The target was an RNA-binding S4 domain-containing protein from Alphaproteobacteria: MRLDKWLWHARFFKTRSLATRYIEKSRCRIDGRVVDKAHATVAPGMVLTFALGPKVRVVRVVALGERRGPAPEARSLYEEIEPR

The starting binder was a nanobody of 125 residues: QVQLVESGGGLVQAGGSLRLACIASGRTSSLDAMAWFRQAPGKEREFVAAILLSYGVTYYGESVKGRFTISRDNAKNTVYLQMNRLKPEDTAVYFCAAMRNFLANLYDESSYDFWGQGTQVTVSS

Here is the predicted structure of the unmutated complex.
């Protein structure tokens, strides 16, 4: 699944266009590799690193989702990795 | 501003184990990740393993996956590389490296700002 679509499914961004612009402007790290292309591939088990406002988010992709559902469904698509 | 010192290298027979350590000192709170690279004679430096220091997430080169384990001890500012089932092909100088740049490629040696002097690992057949 495209990175921008997945970030939108998981409700990290309100619109897909916002996710696309973020990726191209701010860059992300997928499984330790930097990406700046919104069409980069996301799959279950991958670890994503990105900044959302003042906070760094580190998440493991659990599922891709069939749609952008309500917040509880979106939360099930990933596991948050907390700093320790 | 950050110094890295490796230890634990040596001579070991094939199938054996070694544990490398890398102690970081100086402004270590600014570090995002630490990694191990290795260089065999006549070859380019190769990524071995990396760990995100705050999150504990680990990454491995394909040739060592399942045999090597990277870990951290935050209280000691130390990162370890446990090397099991060693092969002659693992013979190299092993370098510890550290990066500050939060969004840099973990597999690319150019992403790492600080480097140790290296420790020799020799695996005899």

The site centred on an arginine-rich stretch of the target, from S26 to V34. Beside it lay a largely nonpolar strand surface, including V47, T49, V56 and V58, and the target's tail, I81 to R84. The nanobody's CDR3 covered the arginine-rich stretch and part of the strands, CDR2 reached from the target's D31 across to the tail, and D32 in CDR1 formed a salt bridge with the target's R29. Residues are numbered sequentially along each chain, not by an antibody scheme.

All structures and effects on binding here were computed, so they are plausible guesses and not measurements. Each round altered the best design so far, called the reference.

Round 1 combined D32M, L103G and L106D, and the variant showed sharply reduced predicted binding. It had no reliable placement on the target. In the reference, D32 had paired with the target's R29, L103 had brushed the surface around R27, and L106 had rested on R29 and G32. With a charge removed, a side chain deleted and another charge introduced, the loss could not be assigned to any one replacement.

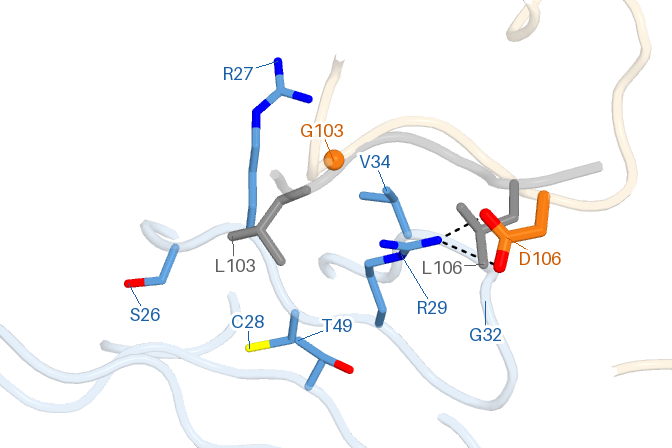
L106D and L103G near the target's R27, R29, G32 and T49, with old side chains in gray, new ones in orange and target residues in blue. In every panel, a dashed line is a polar contact in that particular model; the description keeps to bonds found in a majority of the models.

After Y55N in round 2, predicted binding was far worse than that of the reference. The CDR2 tyrosine had lain against the target's V58, I81, E82 and P83, spanning strand and tail. Asparagine is short and polar, and probably could not cover that mostly nonpolar patch, although the modelled complex was too uncertain to show its contacts.

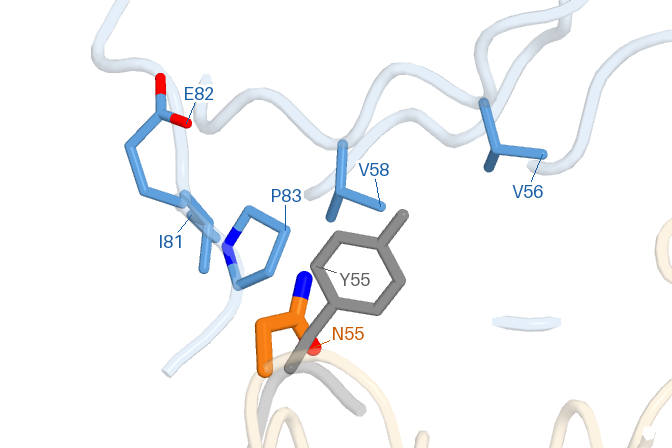
Y55N beside the target's V58, I81, E82 and P83.

Round 3 tried L106A, which made the nanobody a much poorer predicted binder, again without a trustworthy pose. The CDR3 leucine had leaned on the target's R29 and G32 while its backbone hydrogen-bonded to that of G32. Alanine can offer the same backbone bond, so the missing side-chain bulk was the likely cause.

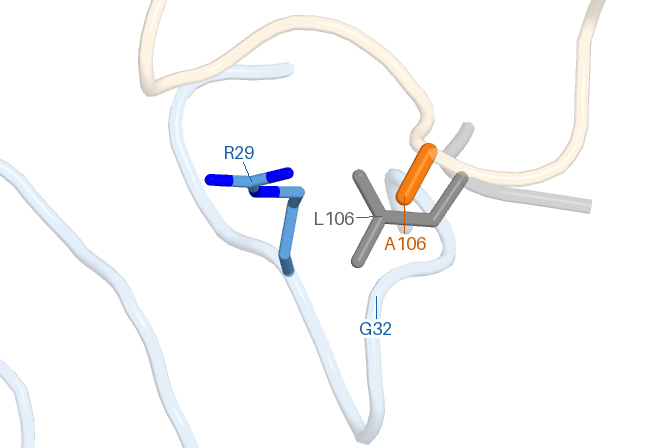
L106A next to the target's R29 and G32.

With Y59P in round 4, recognition of the target was expected to deteriorate badly. The tyrosine had covered the target's D31 and G32, whereas proline only grazed D31. The binder's V57 also lost the target's I81, and new contacts from L103 to the target's T49 and from N105 to its V34 did not compensate. Proline may have both removed a useful flat surface and distorted the CDR2 backbone.

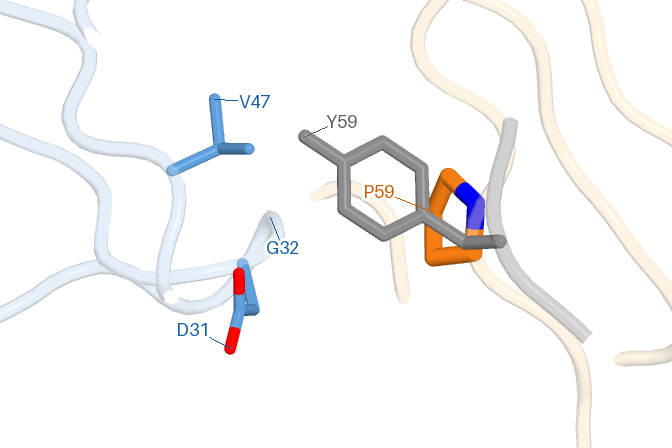
Y59P with the target's D31, G32 and V47.

Round 5 tested F102Y, and the computed verdict was neutral, so the reference stayed. In CDR3, the new tyrosine kept the backbone hydrogen bond to the target's R29 and the contact with V56, but no longer rested on T49. Neither that contact nor the extra hydroxyl seemed to matter much.

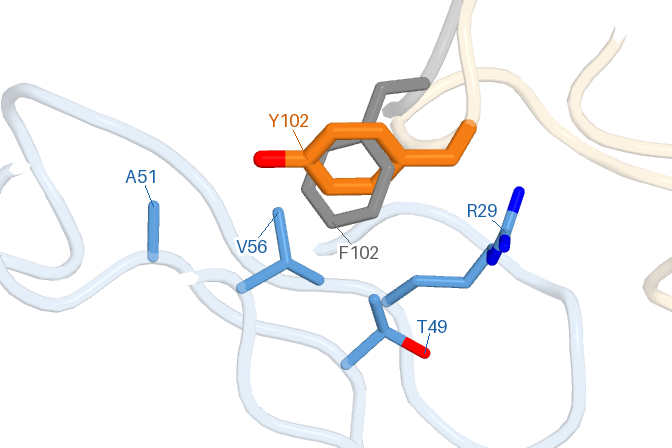
F102Y among the target's R29, T49, A51 and V56.

The N101S variant of round 6 showed essentially unchanged predicted binding and was not kept. Asparagine and serine alike made only glancing contact with the target's R29. Exchanging small polar residues at the margin of the interface apparently left little to gain or lose.

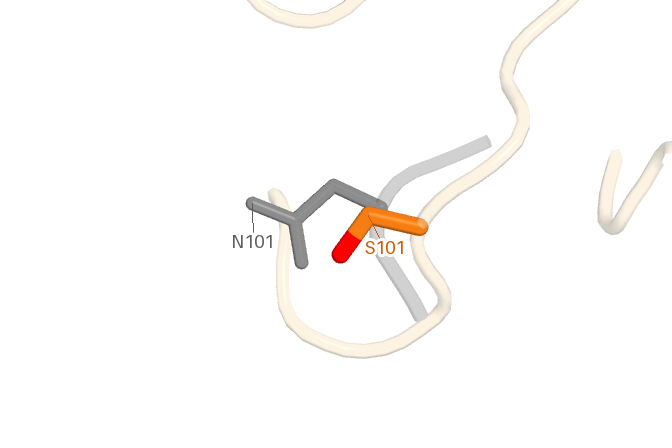
N101S, with no target residue near enough to be drawn.

Following Y55V in round 7, modelled binding was worse than the reference's. Valine held on to the target's V58 and I81 but fell short of E82 and P83. The penalty was milder than with asparagine, which suggested that nonpolar character did part of the job and the reach of the aromatic ring did the rest.

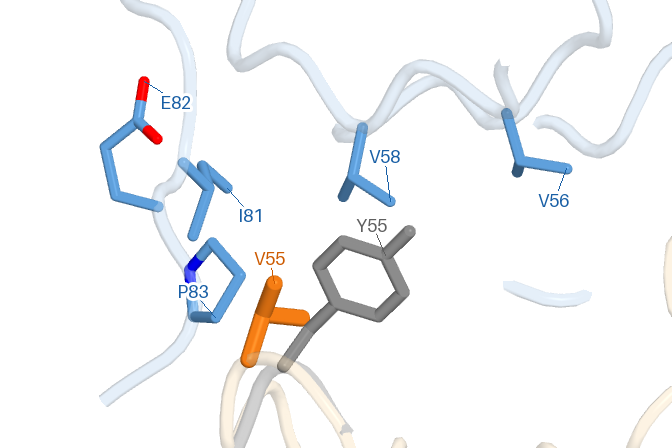
Y55V facing the target's V58, I81, E82 and P83.

Round 8 brought S54K, F102P and N105D together, making a better predicted binder that became the reference. K54 retained serine's backbone hydrogen bond to the target's R84. P102 kept the backbone bond to R29 and the contact with V56, giving up the target's T49, which the binder's L103 now pressed against. Where N105 had touched only R33, D105 also reached the target's V34 and hydrogen-bonded to its backbone.

Proline can stiffen a loop, and aspartate is a good hydrogen-bond acceptor that suits arginine-rich surroundings. Either might have helped, but this round could not divide the credit among the three replacements.

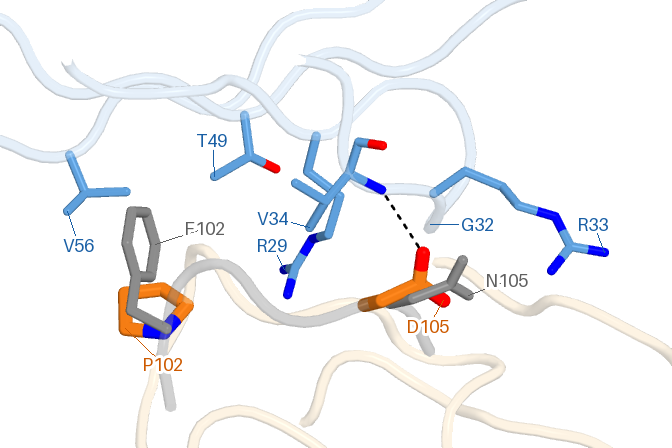
F102P and N105D with the target's R29, R33, V34, T49 and V56.

With V57L in round 9, recognition was predicted to improve, and the replacement was carried forward. Both residues sat against the target's V47 and I81, so no new partner explained the gain. The longer leucine may simply have fitted this hydrophobic spot more snugly.

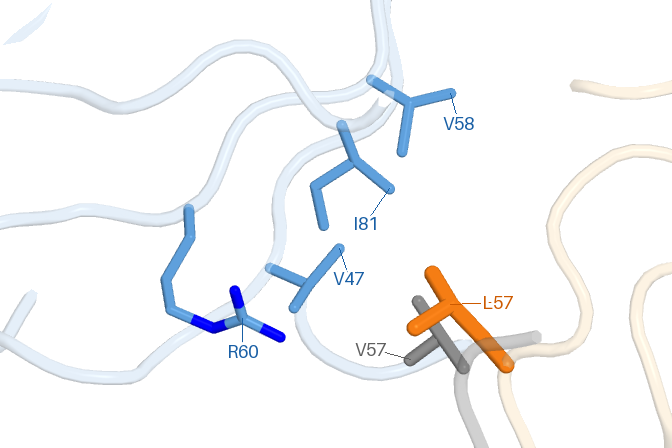
V57L near the target's V47, V58, R60 and I81.

Round 10 tested D32E, and the computed verdict was favorable, making this the new reference. The aspartate in CDR1 had formed a salt bridge with the target's R29, yet the glutamate made no lasting contact with the target at all. The contacts did not explain the improvement, though they showed that the modelled complex could do without that salt bridge.

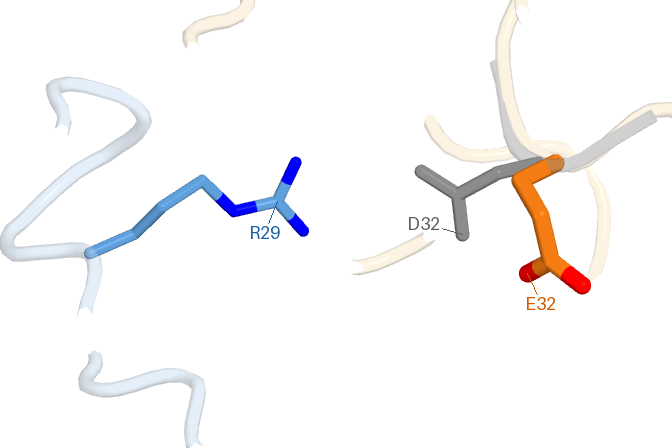
D32E and the target's R29.

In round 11, the D105V variant showed a large drop in predicted binding and could not be placed with confidence. Aspartate had nestled against the target's R33 and V34 and bonded to the V34 backbone. Valine's side chain has neither a hydrogen-bond acceptor nor a charge, which probably made it a poor match for this polar edge.

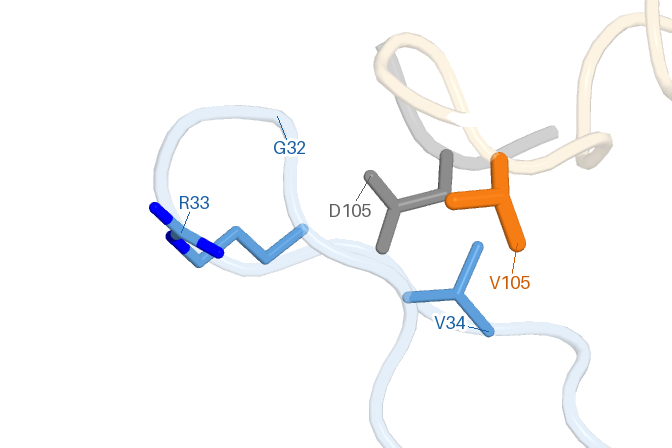
D105V beside the target's G32, R33 and V34.

After K54S, A104G and D105N in round 12, predicted binding fell below that of the reference. Positions 54 and 104 kept their backbone bonds to the target's R84 and R29, respectively. N105 still touched R33 and V34 but lacked the hydrogen bond to V34. That loss was a plausible cause, though a more flexible glycine or the removal of lysine could also have contributed.

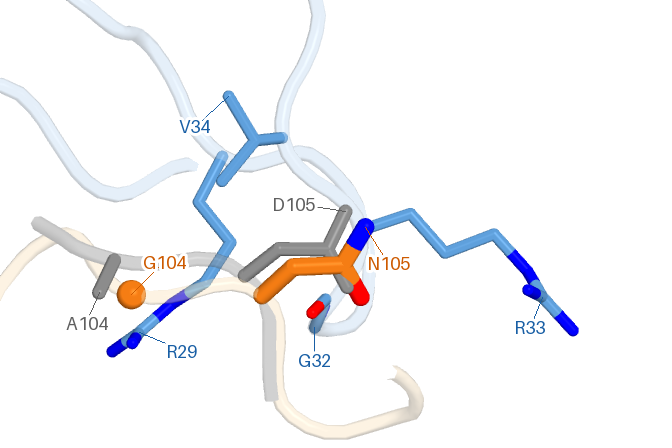
D105N and A104G with the target's R29, G32, R33 and V34.

Round 13 introduced Y59F, which gave a roughly equivalent predicted binder and was not adopted. Phenylalanine covered the target's D31 and G32 just as tyrosine had. Read alongside the proline result, this suggested that the hydroxyl was dispensable as long as the ring and an ordinary backbone remained. Having no side chain, a target glycine leaves room for a ring to lie close.

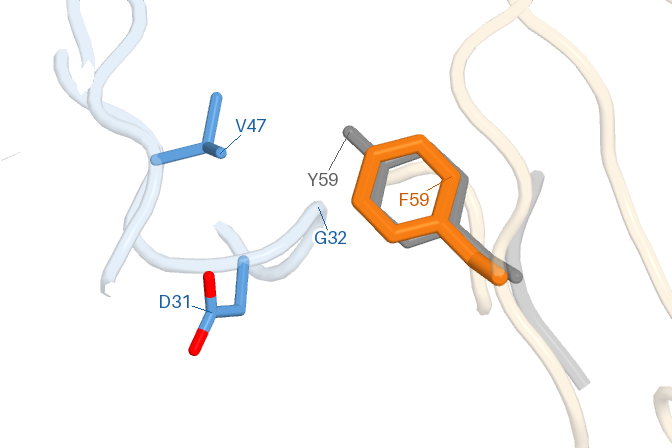
Y59F alongside the target's D31, G32 and V47.

With L106D on its own in round 14, recognition was expected to deteriorate severely, and no dependable pose emerged. A negative charge might look attractive near the target's R29. Arginine also has a stretch of nonpolar carbons, however, and leucine had probably been using that surface along with the exposed backbone of G32. A short carboxylate would cover it poorly and be costly to bury.

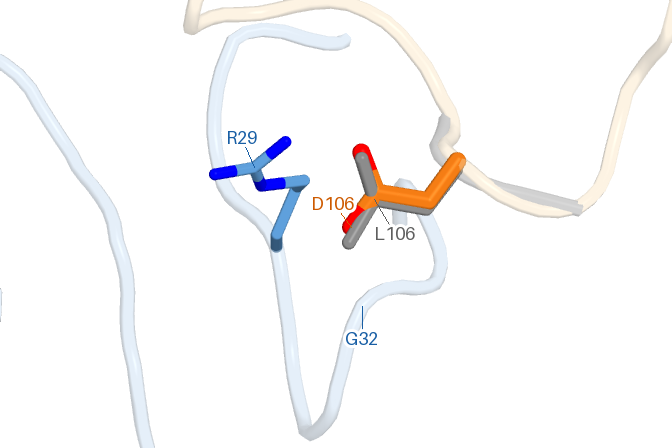
L106D, laid onto the earlier design's pose, by the target's R29 and G32.

Round 15 applied L106A to the current reference, and the computed verdict was strongly detrimental. This time the contacts could be read. Alanine kept the backbone bond and the contact with the target's G32, but lost R29. The replacements adopted since round 3 had evidently not made leucine's reach unnecessary.

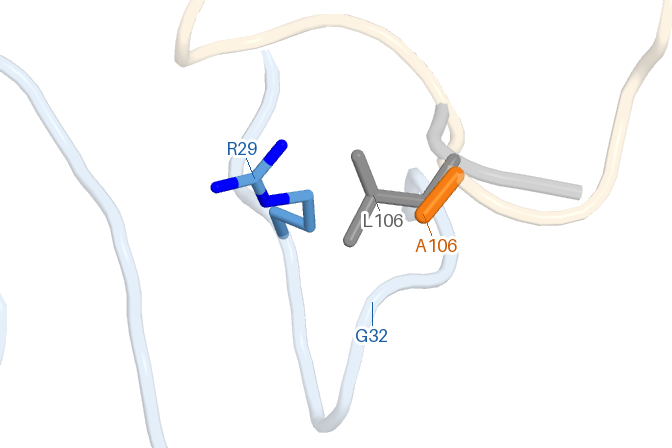
L106A with the target's R29 and G32.

The P102F variant of round 16, which restored the starting residue, showed reduced predicted binding. Phenylalanine touched the target's A51 as well as V56, but the backbone hydrogen bond to R29 disappeared. This isolated one of the round 8 replacements and supported proline in this background. Because phenylalanine had made that bond in the starting design, proline's advantage may have lain in holding the altered loop in shape.

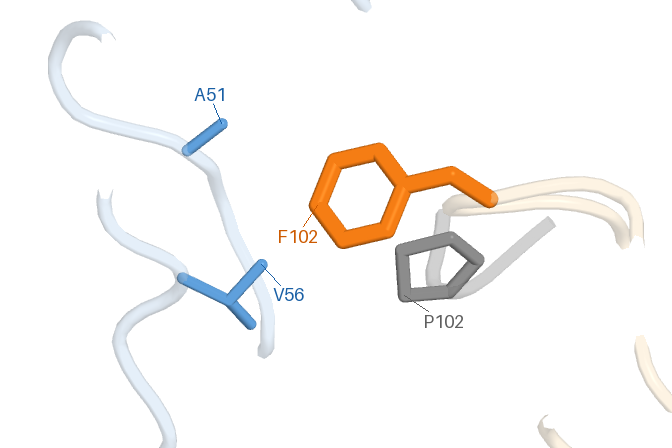
P102F against the target's A51 and V56.

After A104S in round 17, modelled binding was weaker than the reference's. The backbone hydrogen bond to the target's R29 survived, and the contacts offered no explanation. Serine may have added a hydroxyl with no good partner, or subtly changed the loop's preferred shape.

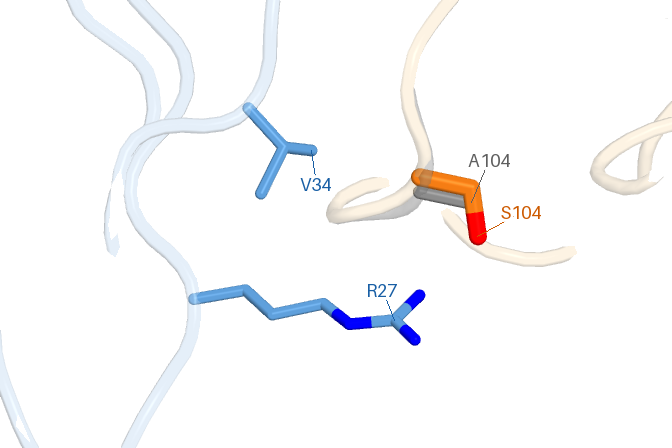
A104S near the target's R27 and V34.

Round 18 tried L106Q, which made the nanobody a far poorer predicted binder. Glutamine reached the target's R29 and G32 and kept the backbone bond to G32, just as leucine had. Touching the same residues was therefore not enough. Together with the alanine and aspartate results, this pointed to a need for both bulk and nonpolar character.

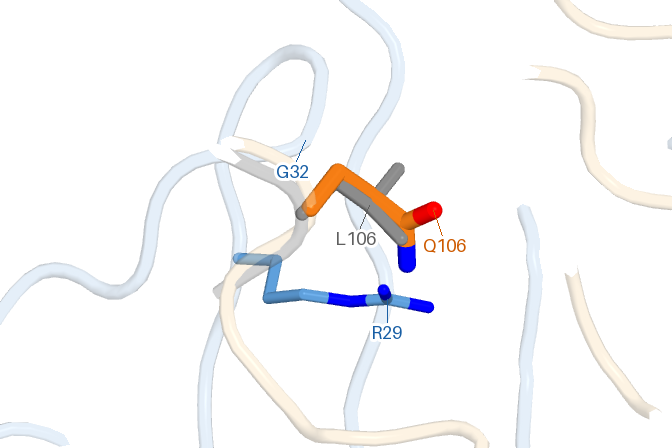
L106Q against the target's R29 and G32.

With Y55M, D105W and L106H in round 19, recognition was predicted to deteriorate greatly, leaving no credible pose. The variant gave up the ring against the target's tail, the carboxylate by its V34 and the leucine on its R29. Each position had already proved sensitive when changed alone, so no single replacement could be blamed.

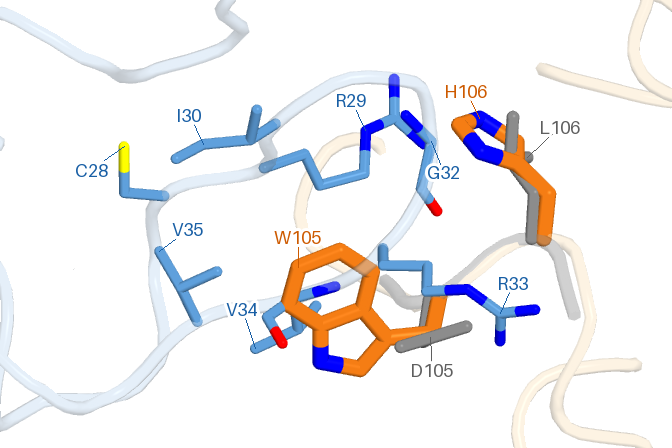
D105W and L106H, laid onto the earlier design's pose, along the target's C28 to V35.

The best design overall was the reference set in round 10, carrying D32E, S54K, V57L, F102P and N105D: QVQLVESGGGLVQAGGSLRLACIASGRTSSLEAMAWFRQAPGKEREFVAAILLKYGLTYYGESVKGRFTISRDNAKNTVYLQMNRLKPEDTAVYFCAAMRNPLADLYDESSYDFWGQGTQVTVSS

Its predicted binding was far better than the starting design's, and its interface was modelled with confidence. In that complex, the binder's L103 lay against the target's R27, T49 and F50, while L57 rested on I81 but no longer on V47.

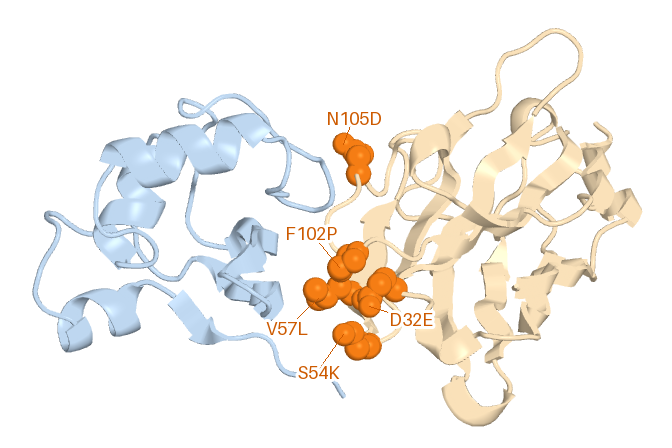
The whole final complex, with the target in pale blue, the binder in pale orange and side chains that differ from the start as orange spheres.

For this target, the predictions favored a CDR3 that follows the stretch from R29 to V34, with backbone hydrogen bonds from binder positions 102, 104 and 106. They preferred proline at 102, alanine at 104, aspartate at 105 to meet the target's V34 backbone beside R33, and above all leucine at 106, over R29 and G32. The binder's L103 and Y107 added contacts, but neither was tested alone.

In CDR2, they favored a large aromatic side chain at 55 to span the target's V58 and tail, leucine at 57 against I81, and either tyrosine or phenylalanine at 59 over D31 and G32. Position 54 bonded through its backbone, with no clear evidence for a particular side chain. In CDR1, glutamate was preferred at 32 despite making no steady contact.

The choices to avoid, by these predictions, were small, polar or charged residues at 106, short side chains at 55, valine at 105, serine at 104 and proline at 59. Although the site was rich in arginine, the models rewarded an acidic interface residue only in the right place: aspartate suited position 105, while its immediate neighbor called for nonpolar bulk.